The target is 4-hydroxy-4-methyl-2-oxoglutarate aldolase from Pseudomonadota.

Target sequence: MDNRFNFSVPDICDDHADKVQVSNLRLQSFGGNDTFSGPIETINCPDDNSLVKEILNTPGKNRVLVIDAKGVSHASMVGDQIAAKAESNNWNGIVVNGYVRDTEVLKTIPLGIYAIGSIPKKTDKHGLGSIGNDVFVGGILIQSGNWLYIDSNGWVIAKNELKF

Starting minibinder: SYDIFKEGETPEEKKMTVRAILKEAKEEGDKEEANDLVWEFSFGFQAAKTDEEKLKVIEAMLKKIGLI

All structures and binding outcomes here come from computational prediction, and none has been measured.

The first candidate, R19Y, ranks better than the starting design. Arg19, in the binder's first helix, lies against the target's Phe136 and Leu141, and Tyr19 touches the same residues. An aromatic ring probably suits these greasy side chains better than a flexible, charged arginine does. R19Y is carried forward in the running best.

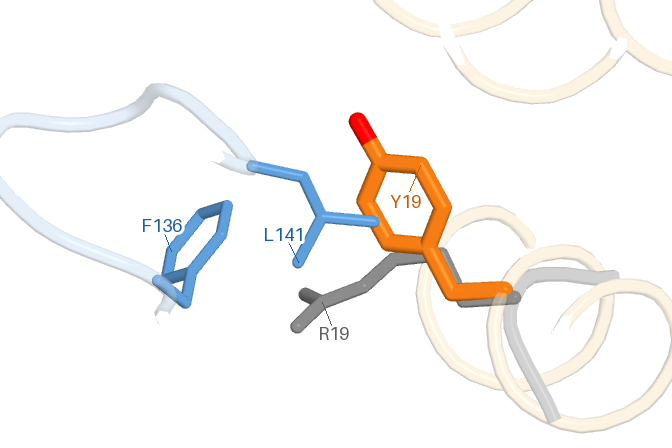
R19Y beside the target's Phe136 and Leu141, with the old side chain in gray, the new one in orange and target residues in blue. Throughout, dashed lines are the polar contacts of just the one model drawn; only those that persist from model to model count as bonds in the text.

F43G ranks far worse than the running best. Phe43, in the binder's second helix, rests on the target's loop residues Asp18, Lys19 and Gln21, and with glycine there the binder cannot be placed reliably. Removing the ring presumably leaves that surface uncovered, and glycine may also loosen the helix.

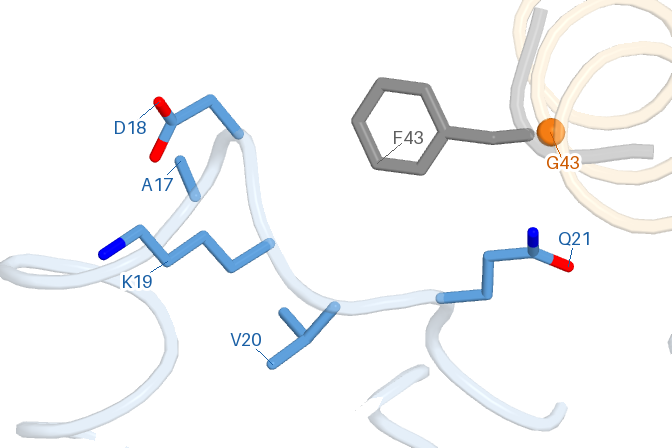
F43G next to the target's stretch from Ala17 to Gln21.

Q46H is predicted to be harmless, ranking about level with the running best. The binder's Gln46 touches the target's Gln21 and hydrogen bonds to the backbone of Val22. Histidine does the same and adds a bond to the backbone of the target's Gly139. The extra bond brings no evident benefit, so Gln46 stays.

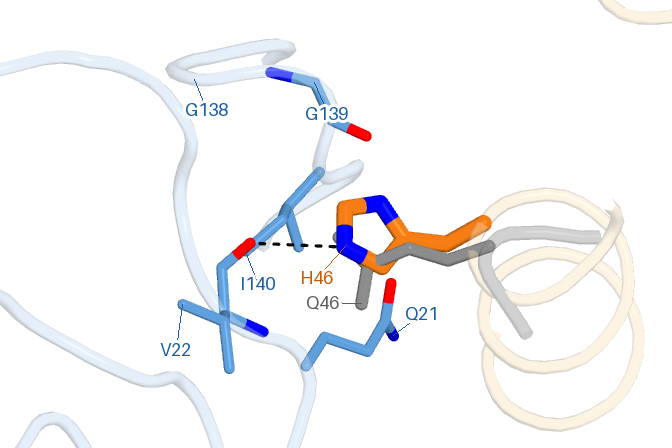
Q46H with the target's Gln21, Val22 and Gly139.

With S42Y, the ranking is essentially unchanged. The binder's Ser42 hydrogen bonds to the target's Gln21, whereas tyrosine leans on Gln21 and Ile140 and bonds to the backbone of Val22. Elsewhere, the binder's Lys23 and Lys26 settle against the target's Asp134, with Lys23 also reaching Leu141, while the binder's Trp39 loses touch with the target's Asn146. The gains and losses may cancel, and serine is kept.

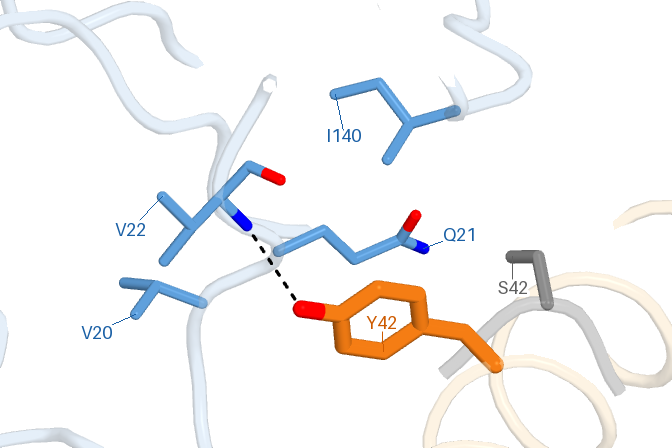
S42Y among the target's Val20, Gln21, Val22 and Ile140.

W39F is expected to hurt badly. The binder's Trp39 spans the target's Gln21, Asn146, Ile157, Ala158 and Lys159, and the phenylalanine version yields no trustworthy model of the complex. Being aromatic is evidently not enough here. The site probably needs the broad indole to bridge its loop and strand residues.

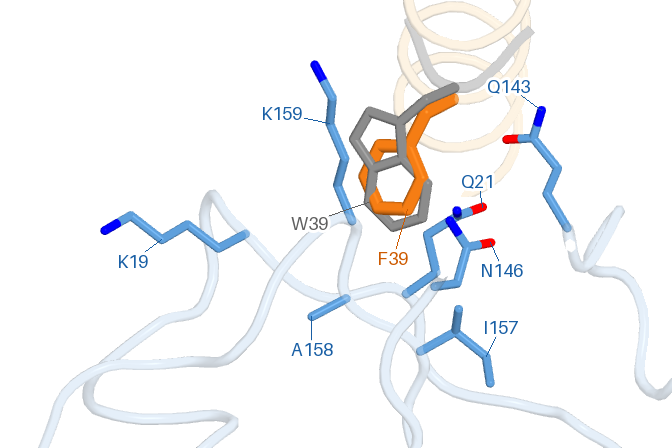
W39F with the target's Gln21, Asn146, Ile157, Ala158 and Lys159.

The candidate carrying V38N ranks worse. The binder's Val38 sits against the target's Leu141 and Gln143, while asparagine keeps only Leu141. The binder's Trp39 and Phe43 also come away from the target's Asn146 and Lys19, respectively. A polar amide may fit poorly beside the leucine and shift how the helix sits.

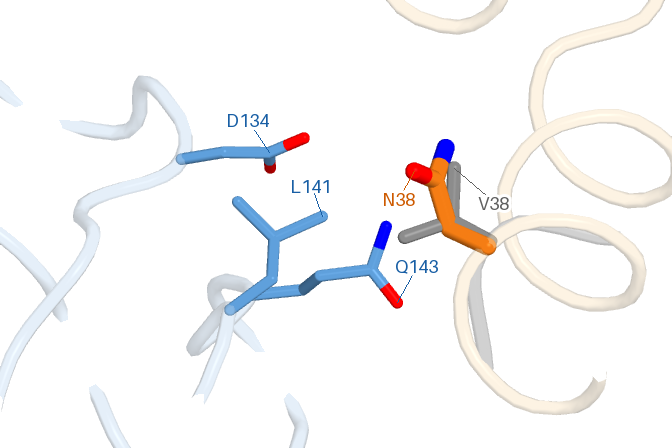
V38N near the target's Asp134, Leu141 and Gln143.

S42H is predicted to be harmful. Histidine retains serine's hydrogen bond to the target's Gln21 and presses against that residue too, and the binder's Lys23 and Lys26 gain the same contacts as with S42Y. However, Trp39 again leaves the target's Asn146, and the binder's Val38 parts from the target's Gln143. That last loss, absent with tyrosine, may account for the difference.

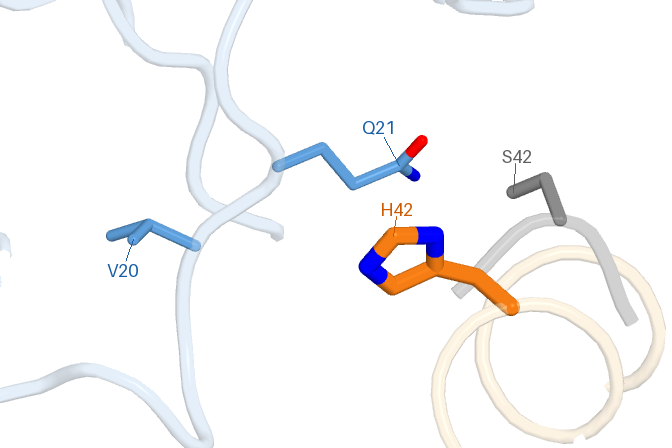
S42H beside the target's Val20 and Gln21.

F43W ranks about the same as the running best. Like the binder's Phe43, tryptophan covers the target's Asp18 and Gln21, but it trades the Lys19 contact for a hydrogen bond to the backbone of Val20. This loop seems to accept a larger ring without rewarding it, and Phe43 remains.

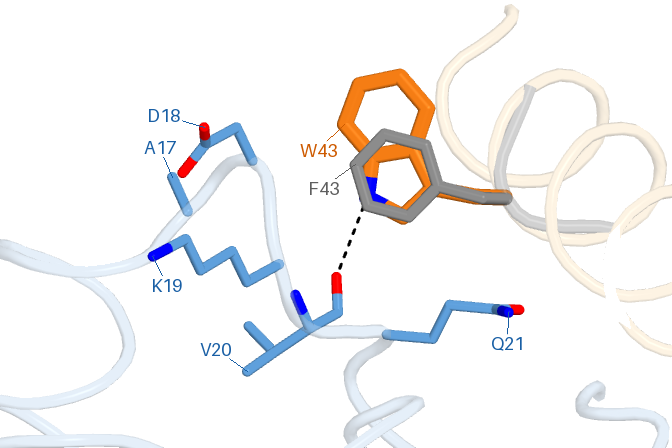
F43W along the target's Asp18, Lys19, Val20 and Gln21.

Made together, W39Q+F43H rank far worse. The binder gives up both the indole that reaches the target's Ile157 and Ala158 and the phenyl ring beside Asp18 and Lys19, and no dependable binding arrangement emerges. Smaller, more polar side chains probably cannot replace that packing. Since W39F alone is so damaging, the pair says little about His43 itself.

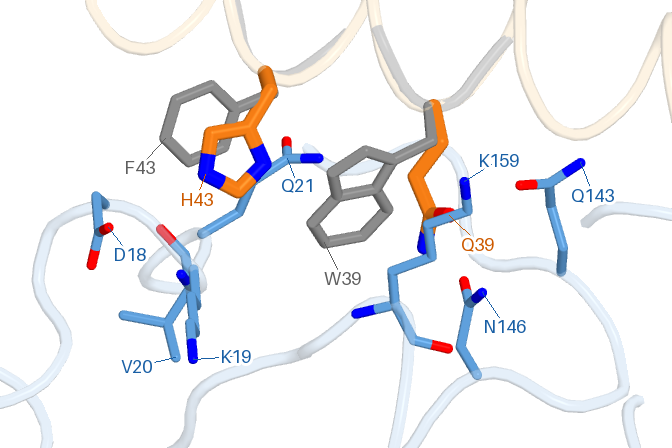
W39Q+F43H laid onto the earlier design's pose, with the target's Asp18, Lys19, Gln21, Asn146 and Lys159.

S42N is expected to hurt a great deal. Where the binder's Ser42 bonds to the target's Gln21, asparagine leaves the whole placement of the binder uncertain, so there are no new contacts to explain the result. Bulk alone cannot be the reason, because the much larger tyrosine is tolerated. Asparagine's particular geometry or its weak preference for helices may contribute.

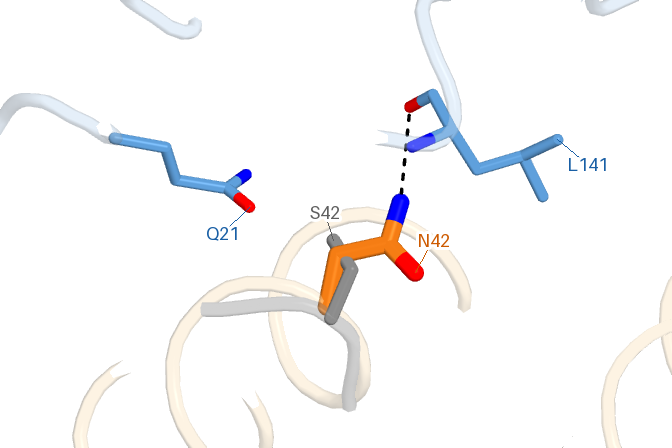
S42N with the target's Gln21 and Leu141.

Q46I ranks worse. Isoleucine still touches the target's Gln21, but it cannot make glutamine's hydrogen bond to the Val22 backbone, and the binder's Trp39 loses the target's Asn146. The contacts do not distinguish between the missing bond and an awkward fit of this particular side chain.

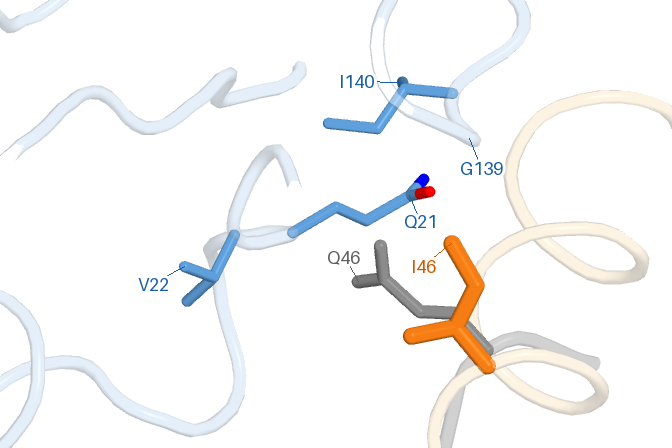
Q46I near the target's Gln21, Val22, Gly139 and Ile140.

The pair Y19L+F43Y is predicted to be harmful. The binder's Leu19 keeps the target's Leu141 but no longer reaches Phe136. Tyr43 stays on the target's Asp18 and Gln21, exchanges Lys19 for Val20 and bonds to the backbone of Ala17, while the binder's Ser42 loses its bond to Gln21. Reduced packing at position 19 or a nudge from the new hydroxyl could be responsible, as neither change is tested alone.

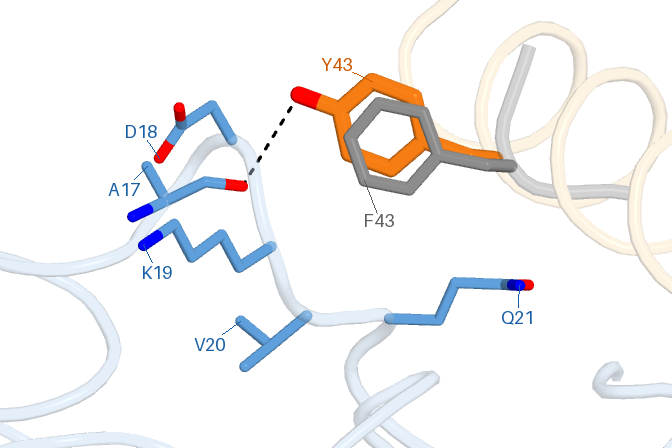
F43Y, from Y19L+F43Y, with the target's Ala17, Asp18, Val20 and Gln21.

V38T+Q46N ranks better, and both changes join R19Y in the running best. Threonine has valine's branched shape and preserves its contacts with the target's Leu141 and Gln143. The binder's Asn46 replaces glutamine's packing and its bond to the target's Val22 with hydrogen bonds to Gln21 and the backbone of Gly139. The shorter amide may fit neatly between those partners, but the gain cannot be assigned to either change separately.

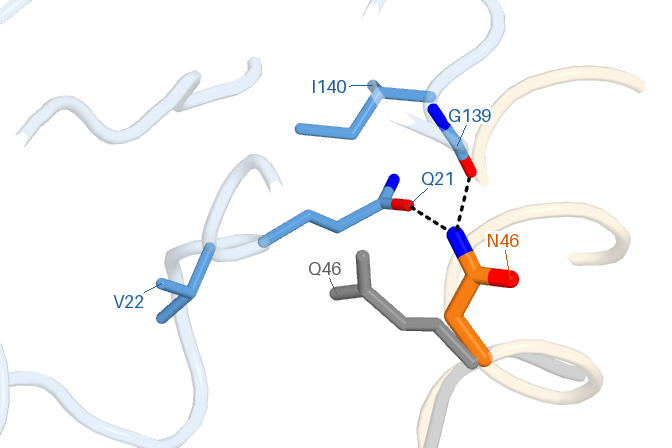
Q46N, from V38T+Q46N, with the target's Gln21, Val22 and Gly139.

T38Y+W39Y ranks far worse than this new running best. The binder's Thr38 normally meets the target's Leu141 and Gln143, with Trp39 extending to Ile157 and Lys159, but the double tyrosine has no convincing docked position. Losing the indole could be enough, judging by W39F, although crowding at position 38 may add to the damage.

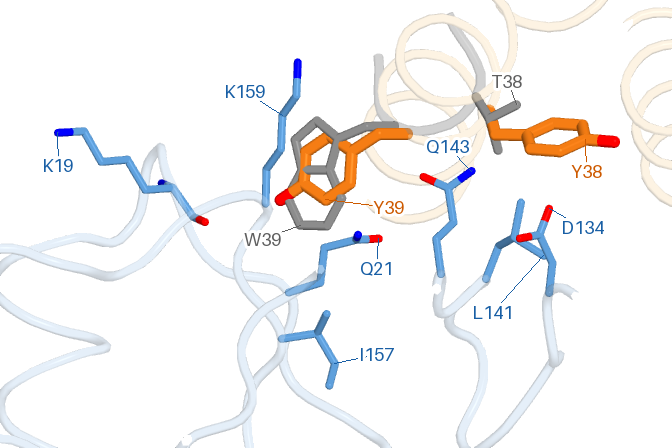
T38Y+W39Y facing the target's Gln21, Leu141, Gln143, Ile157 and Lys159.

T38N is expected to hurt. Asparagine holds on to the target's Leu141 but drops Gln143, and the binder's Trp39 separates from the target's Asn146, much as with V38N. Since threonine is also polar, the likelier problem is shape: valine and threonine both branch right next to the backbone, and asparagine does not.

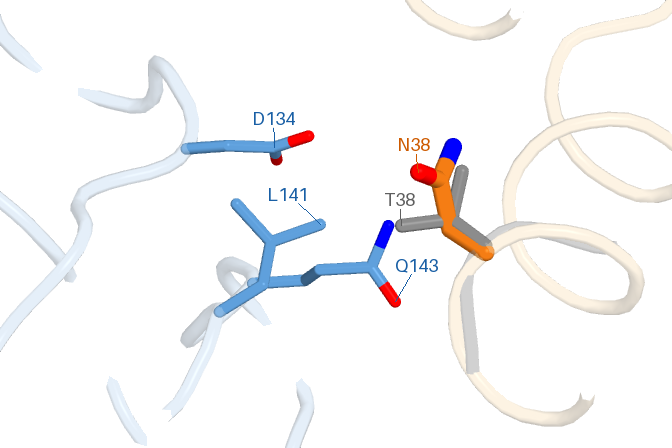
T38N beside the target's Asp134, Leu141 and Gln143.

F41L is predicted to be helpful and enters the running best. Neither phenylalanine nor leucine at this position in the binder's second helix makes lasting contact with the target, so the effect appears indirect. The binder's Tyr19 leaves the target's Phe136 to lie against Asp134 and hydrogen bond with it, and the binder's Asn35 gains a backbone hydrogen bond with the target's Gln143. Leucine may let the binder's helices settle differently.

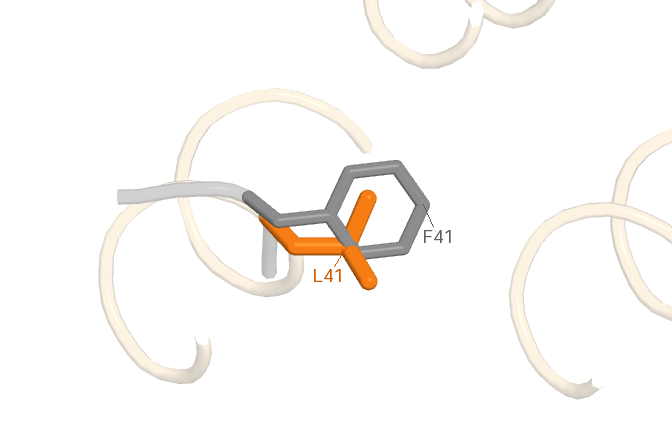
F41L in the binder, with no target residue close enough to be drawn.

N46V comes out neutral, so asparagine stays. The binder's Asn46 bonds to the target's Gln21 and the Gly139 backbone, whereas valine simply rests against Gln21. Hydrogen bonds at this position therefore seem dispensable, at least in this background. That suggests the penalty for Q46I may have more to do with isoleucine's fit, or with the other residues in that design, than with lost polarity.

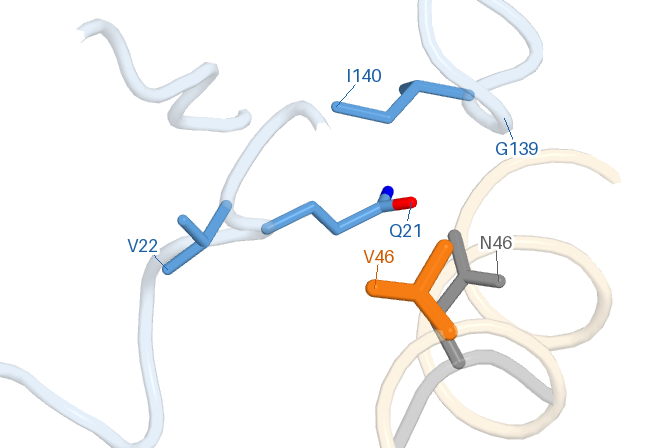
N46V with the target's Gln21, Val22, Gly139 and Ile140.

The best design overall carries R19Y+V38T+F41L+Q46N. It ranks far better than the start, and its interface is predicted with confidence.

Final sequence: SYDIFKEGETPEEKKMTVYAILKEAKEEGDKEEANDLTWELSFGFNAAKTDEEKLKVIEAMLKKIGLI

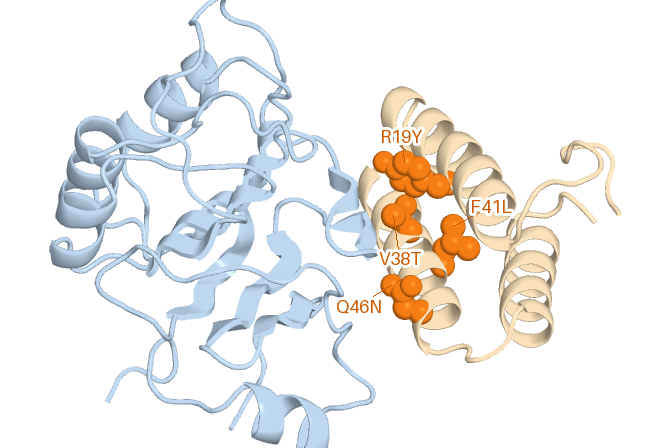
The whole final complex, with the target in pale blue, the binder in pale orange and the side chains that differ from the start as orange spheres.

Against this target, the predictions favor a binder anchored by large aromatic side chains on its second helix. Position 39 wants tryptophan, spread from the target's Gln21 to Asn146, Ile157, Ala158 and Lys159, and every candidate that replaces it ranks far worse. Position 43 wants phenylalanine or tryptophan over the target's loop from Asp18 to Gln21. Beside these anchors, position 38 suits a small branched residue, threonine or valine, against the target's Leu141 and Gln143.

Around that center, the predictions prefer tyrosine to arginine at binder position 19, next to the target's Leu141 and Asp134, and leucine to phenylalanine at position 41, despite its lack of direct contact. Ser42 bonds to the target's Gln21 and the Leu141 backbone, and tyrosine is an acceptable alternative where tested. Position 46 is more forgiving, with histidine matching glutamine and valine matching asparagine. The final model also has salt bridges from the binder's Lys26 and Asp36 to the target's Asp134 and Lys159, respectively, plus the binder's Met16 on the target's Leu141 and Asn35 bonded to Gln143, though no candidate tests their importance.

The changes predicted to weaken binding, and so best avoided, are a smaller side chain at binder position 39, glycine at 43, asparagine at 38 or 42, histidine at 42, isoleucine at 46 and the combination Y19L+F43Y.